Tuning a nanobody against a head-tail connector protein

The target was the head-tail connector protein from Latilactobacillus: MADERIAEILETVKMNLRIDWKDDDGLIKHKIKRSFKYFETITGATLDFDDDSAELELLLERVRYDWNNALDDFEVNFKREIFALIMTKAVEAEPNGED

The starting nanobody, numbered sequentially like the target, was: EVQLVESGGGLVQPGGSLRLSCTASGMTSRLRAMGWYRQAPGNQRELAATIFSGGVILYADSVKGRFTISRDKNTVYLQMNSLKPEDTAVYYCHLVTEDDDGDFTGYWGQGTQVTVSS

Structure prediction before any mutation:
Amino acid sequence: MADERIAEILETVKMNLRIDWKDDDGLIKHKIKRSFKYFETITGATLDFDDDSAELELLLERVRYDWNNALDDFEVNFKREIFALIMTKAVEAEPNGED
Amino acid sequence: EVQLVESGGGLVQPGGSLRLSCTASGMTSRLRAMGWYRQAPGNQRELAATIFSGGVILYADSVKGRFTISRDKNTVYLQMNSLKPEDTAVYYCHLVTEDDDGDFTGYWGQGTQVTVSS
């Protein structure tokens, strides 16, 4: 994921969490990158995280759970959304289909 | 090196049952999810079932109620009951690990054929 995009996601995360200081920017960026890798790994797909995408919405929620030390609850609470993402991205692998 | 050893595929009649297993070895990181994807000829790969280390289980709608996933340590099982011709596919084991730094890695098995035919 490009650094410019990570910076955009960082600002969205900070707005959602009501963070107005900069001291934790490095930590929050690290959490964003970990969640990016998490979703690509569980889906087995490359994800774009475009605005309004399901993967971006889930990434923002996972980062919020990470920030609040609540990651153990993420999969329980977002089971349906994670399932939908996995099913959608298996479909998107179709052009190369047989990997 | 992580290795996945799959077994349990084969040929069965419609309405029959099979049990797949997949054992992961050589892991140096925590198991986070383990499950099964399947791919029929001419179709795309799709999730059949997966189980996360915390106990969350996902099933494709097409198998719900007929397939049961379970895990014992580094081995995942897929009990497939009431098999239909549309369940015919190569079934691939999928493993997700997480290291102490929070980095995730995915691994795929070589696949095992399941054929449901008269």

All structures and outcomes below were predicted by computer, and none was measured in the lab.

The first mutant carried Leu58→Met in the nanobody's CDR2, where leucine lay against the target's Lys79 and Phe83. Computed binding went up. Methionine kept those neighbors and added Ile82, probably because its flexible, unbranched chain reached further across this greasy helix face. The mutant became the template for further substitutions.

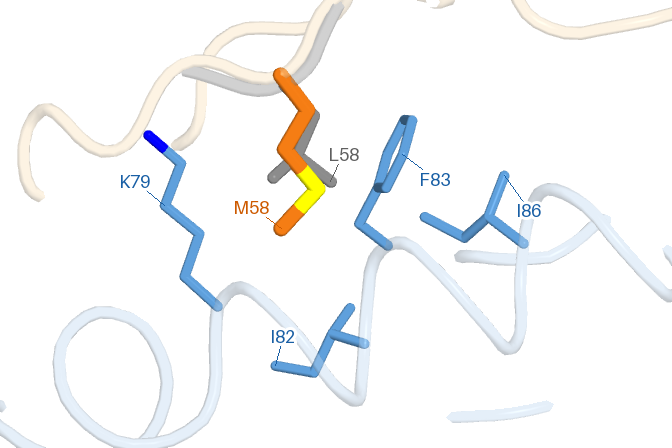
Leu58→Met beside Lys79, Ile82, Phe83 and Ile86, with the old side chain gray, the new one orange and target residues blue. Here and below, any dashes link polar atoms that lie close in one sampled model; the discussion ignores those that don't recur across predictions.

Next came Ala33→Leu in CDR1 with Thr105→Ser in CDR3. The alanine had no consistent partner, and the threonine only grazed the target's Thr41. The pair was predicted to bind better and became the template. Leu33 settled against the target's Ile42, while Ser105 still brushed Thr41. The nanobody's His94 gained a hydrogen bond to the Thr41 backbone, and its Asp101 lost one to the target's Arg34. Added hydrophobic contact was a plausible cause, but neither substitution was tested alone.

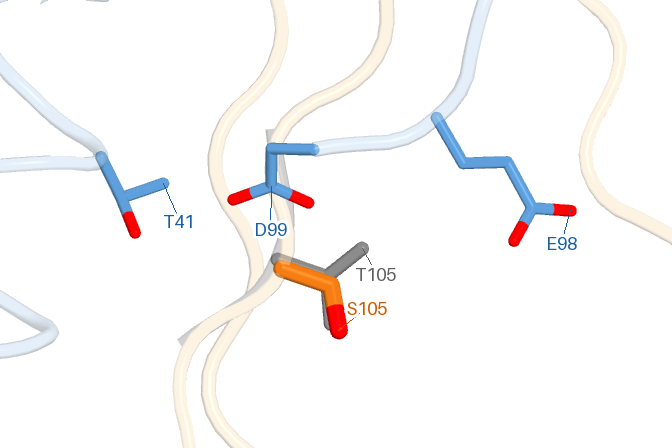
Thr105→Ser near the target's Thr41, Glu98 and Asp99.

Phe104→Leu replaced a CDR3 ring nestled among the target's Lys37, Tyr38, Thr41 and Arg62. The mutant ranked far worse, with no reliable binding position. Leucine is also hydrophobic, but presumably could not cover the same surface as a broad, flat ring.

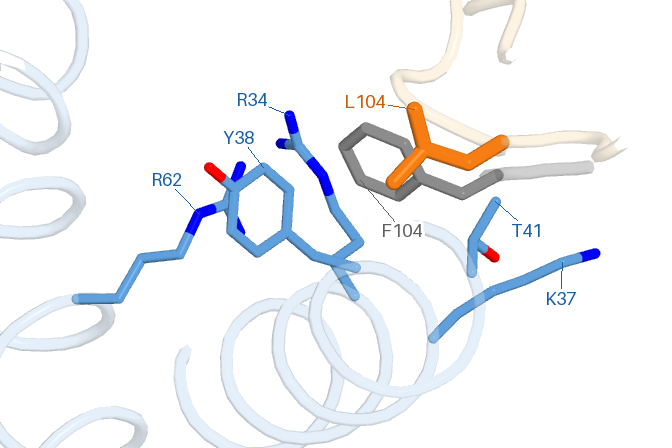
Phe104→Leu among the target's Arg34, Lys37, Tyr38, Thr41 and Arg62.

Gly102→Met added a side chain where CDR3 just skimmed the target's Arg34. Computed binding went down. Methionine did lie against Arg34, but neighboring Asp101 lost its backbone hydrogen bond to the target's His30, and framework contacts with the target's Val91 were reshuffled. The new contact apparently did not repay the disturbance.

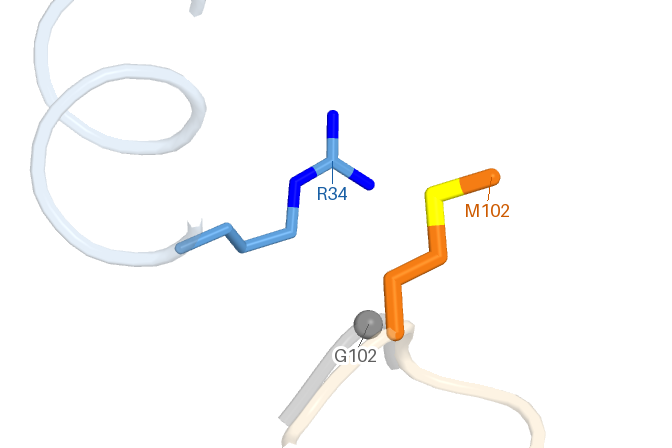
Gly102→Met beside the target's Arg34.

Asp101→Asn removed a charge from the CDR3 residue whose backbone bonded to the target's His30. The ranking was essentially unchanged, so the template stayed. The bond survived, suggesting that the charge mattered little here.

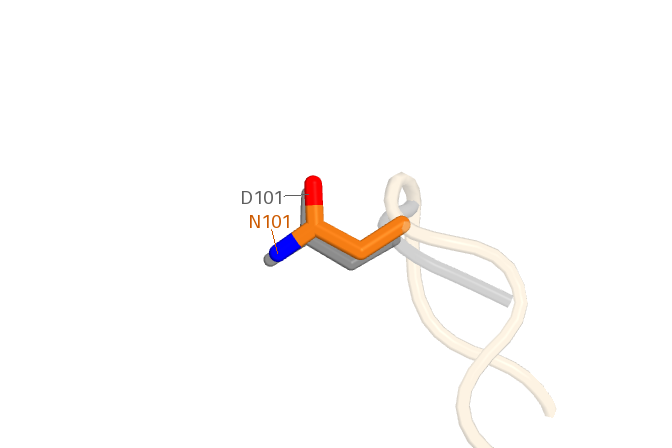
Asp101→Asn, with no target residue near enough to draw.

In CDR2, Ile57→Glu altered another residue that made a backbone hydrogen bond, this time to the target's Lys79. The substitution was computed to be unfavorable. That bond persisted, and the contacts offered no explanation.

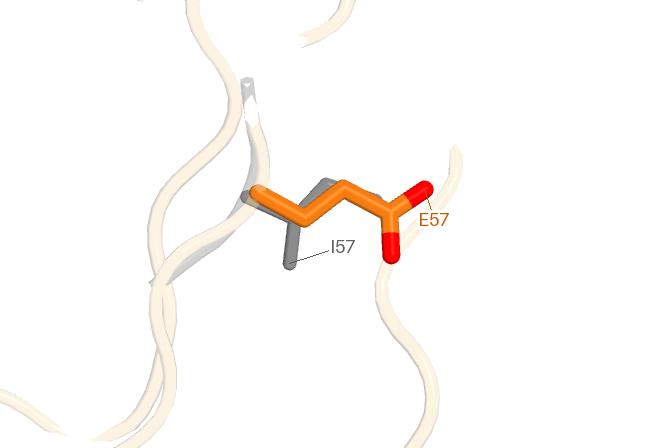
Ile57→Glu, with no target residue within drawing range.

Another mutant combined Phe52→Met with Ser105→Asp. The CDR2 phenylalanine rested on the target's Glu75, and the serine lightly touched Thr41. It was predicted to bind far worse and could not be placed with confidence. The lost ring, the new charge or both could have been responsible.

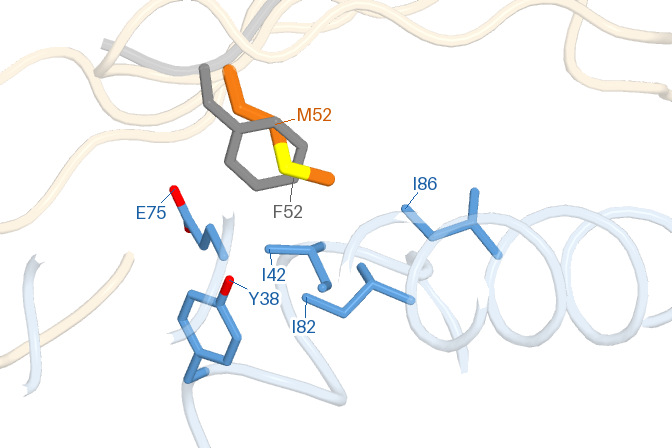
Phe52→Met with the target's Tyr38, Ile42, Glu75, Ile82 and Ile86.

Val56→Tyr enlarged a CDR2 residue tucked against the target's Glu75, Val76 and Lys79. Computed binding went down sharply, and no dependable complex emerged. The space probably suited a compact side chain better than an aromatic ring.

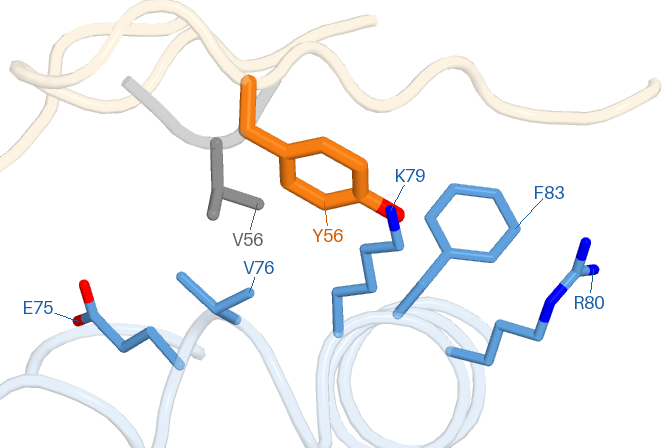
Val56→Tyr by the target's Glu75, Val76, Lys79, Arg80 and Phe83.

Phe104→Gln and Gly106→His were tried together, changing the ring beside the target's Tyr38 and a CDR3 glycine that grazed Thr41. This mutant ranked far worse, without a trustworthy pose. The result fitted a need for the ring at 104, though histidine may have contributed.

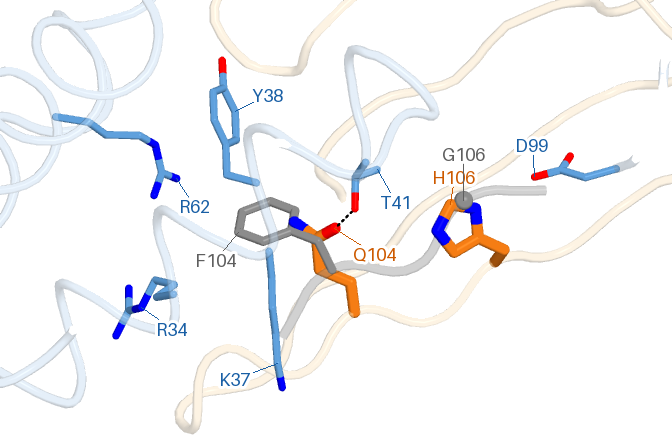
Phe104→Gln and Gly106→His near the target's Arg34, Lys37, Tyr38, Thr41, Arg62 and Asp99.

Phe52→Ser exchanged the ring on the target's Glu75 for a small polar group. It was computed to be strongly unfavorable, leaving the binding position uncertain. As a lone substitution, it pointed to the phenylalanine itself, whose bulk probably helped seat CDR2.

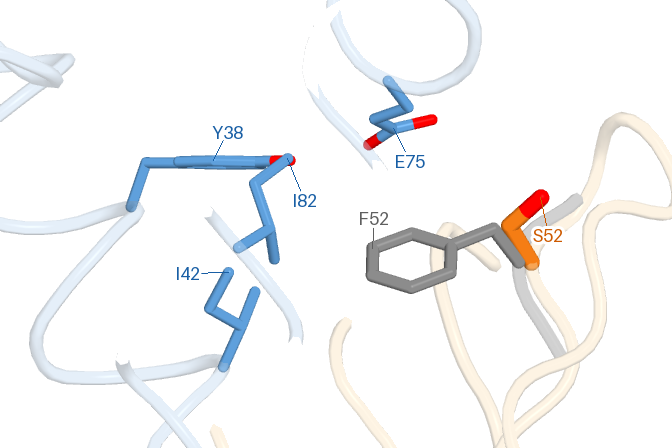
Phe52→Ser, overlaid on the template's pose, with the target's Tyr38, Ile42, Glu75 and Ile82.

Val56→Phe was paired with Ser105→Gly, altering the valine against the target's Glu75, Val76 and Lys79 and the serine near Thr41. The mutant was predicted to bind far worse. Phe56 held on to Val76 alone, and the nanobody's Ile57 lost its backbone bond to Lys79, while Gly105 still skimmed Thr41. As with tyrosine, a ring may have pushed CDR2 away, although the glycine's share was unknown.

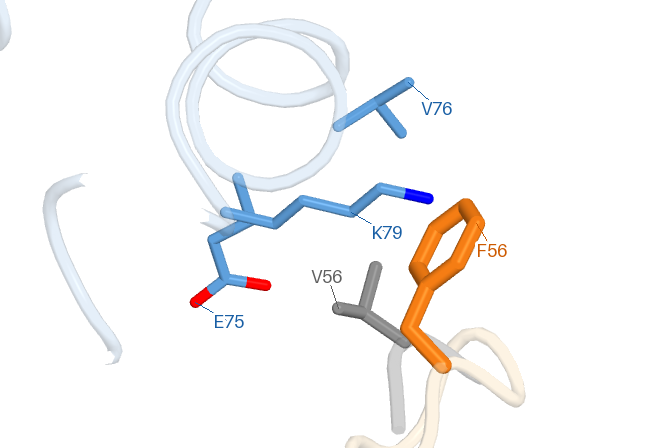
Val56→Phe beside the target's Glu75, Val76 and Lys79.

Gly106→Leu put bulk on the glycine that brushed the target's Thr41. Computed binding went down steeply. Leucine made only glancing contact with the target's Thr41 and Gly44, while the nanobody's Tyr37 and His94 lost their hydrogen bonds to the backbone of Ile42 and Thr41, respectively. In this pose, leucine seemed to wedge the surfaces apart.

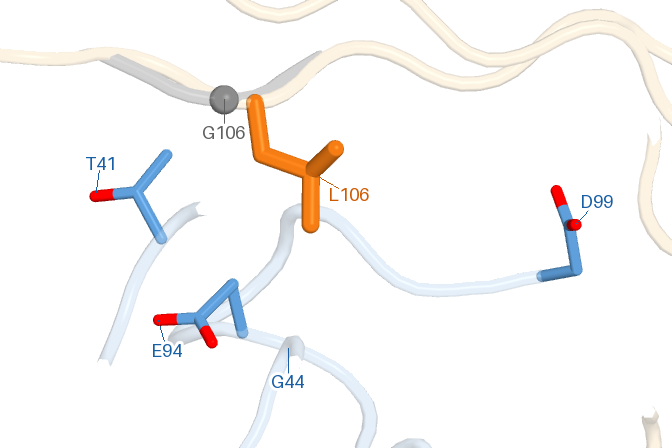
Gly106→Leu near the target's Thr41, Gly44, Glu94 and Asp99.

Asp101→Thr with Gly106→Lys changed the residue bonded to the target's His30 and the same glycine by Thr41. The pair ranked far worse. Thr101 lost the bond, Lys106 merely grazed the target's Thr41 and Gly44, and the nanobody's Tyr37 again let go of Ile42. Crowding at 106 was plausible, but could not be separated from the effect of threonine.

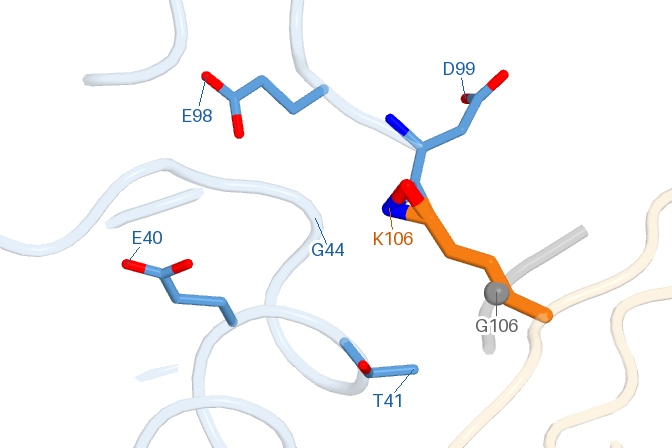
Gly106→Lys with the target's Glu40, Thr41, Gly44, Glu98 and Asp99.

Val96→Ile added one carbon to a CDR3 residue pressed against the target's Thr41. It was predicted to bind far worse and gave no convincing pose. The fit there was probably too tight for even this much growth.

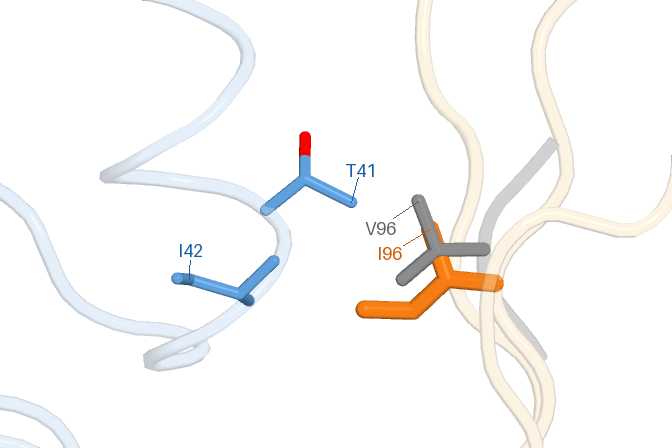
Val96→Ile by the target's Thr41 and Ile42.

Arg32→Val replaced a CDR1 arginine that formed a salt bridge with the target's Glu75 and sat near its positively charged Arg62. Computed binding went up, making this the template. Valine only brushed the target's Tyr38, and the salt bridge disappeared, as did the hydrogen bonds from the nanobody's His94 and Asp101. Relief from charge repulsion may have outweighed those losses.

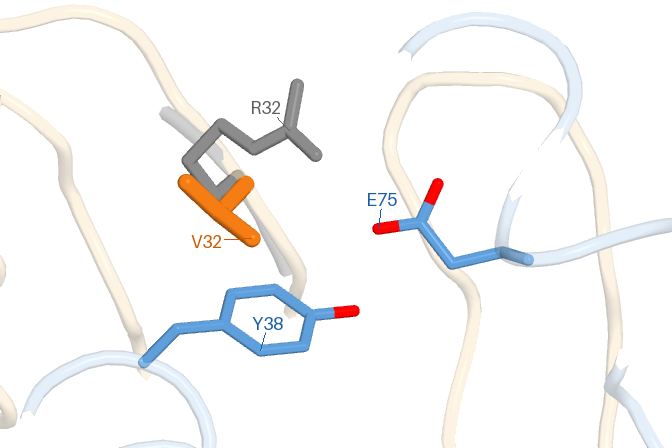
Arg32→Val near the target's Tyr38 and Glu75.

Phe52→Val and Gly102→Met then changed the ring on the target's Glu75 and the glycine beside Arg34. The combination was computed to be strongly unfavorable. The nanobody adopted a different pose, with Val52 on the target's Ile42, and Met102 against His30, Lys33 and Arg34 while its backbone bonded to Lys37. Each position had been costly to change before, so the blame could not be assigned.

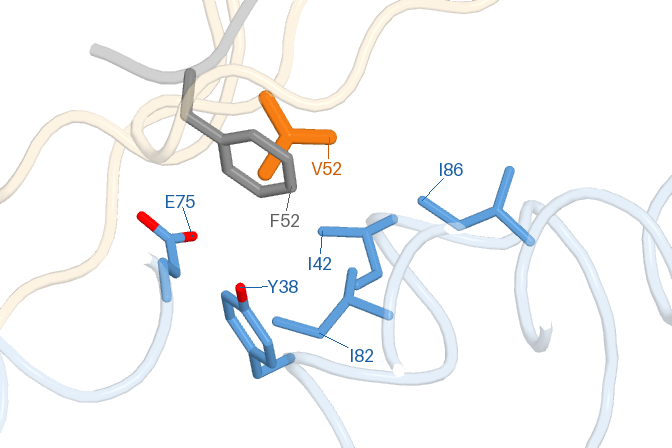
Phe52→Val with the target's Tyr38, Ile42, Glu75, Ile82 and Ile86.

Gly102→Trp was combined with Gly106→Leu, replacing the glycines that skimmed the target's Arg34 and Thr41. The mutant ranked better and was kept. The pose shifted, and Trp102 lay across the target's His30, Lys31 and Arg34, with a backbone hydrogen bond to Lys37. The nanobody's Asp103 gained a salt bridge to Lys37 and its Val32 settled onto Tyr38, although its Arg30 approached the like-charged Arg34 and some framework contacts were lost. Leu106 still touched the target only lightly. Tryptophan's broad ring suits the long side chains of lysine and arginine, and the shift may have made room for leucine, but tryptophan was never tested alone.

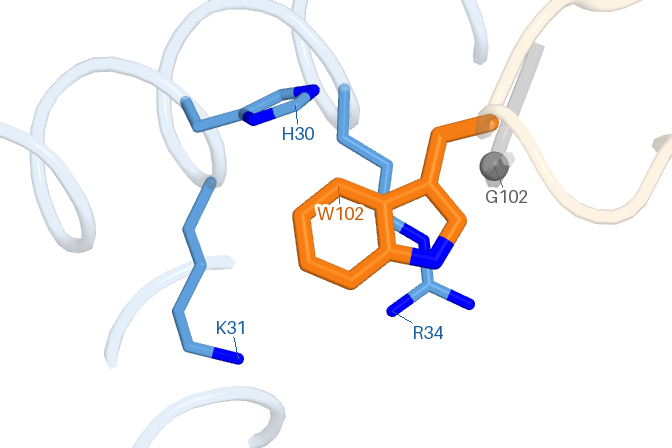
Gly102→Trp beside the target's His30, Lys31 and Arg34.

This mutant was the best overall, with a confidently modelled interface, and was predicted to bind far better than the starting nanobody. It carried Arg32→Val, Ala33→Leu, Leu58→Met, Gly102→Trp, Thr105→Ser and Gly106→Leu: EVQLVESGGGLVQPGGSLRLSCTASGMTSRLVLMGWYRQAPGNQRELAATIFSGGVIMYADSVKGRFTISRDKNTVYLQMNSLKPEDTAVYYCHLVTEDDDWDFSLYWGQGTQVTVSS

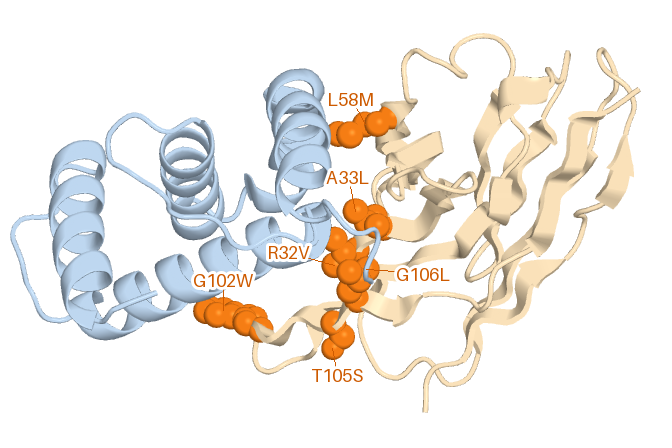
The final complex, with the target pale blue, the nanobody pale orange and the substituted side chains as orange spheres.

The predictions favored a binder covering two helical stretches of the target. Along His30 to Ile42, they favored an aromatic ring at nanobody position 104 and a snug valine at 96, with Val32 and Leu33 supplying hydrophobic contact. The best design also laid Trp102 on the basic patch and paired its Glu98 and Asp103 with the target's Arg34 and Lys37. Along Glu75 to Met87, they favored phenylalanine at 52, compact valine at 56, isoleucine over glutamate at 57 and flexible methionine at 58.

The changes to avoid were removing the rings at 52 or 104, enlarging 56 or 96, placing methionine at 102, and keeping arginine at 32 near the target's Arg62. Bulk at 106 was tolerated only alongside Trp102, in the shifted pose.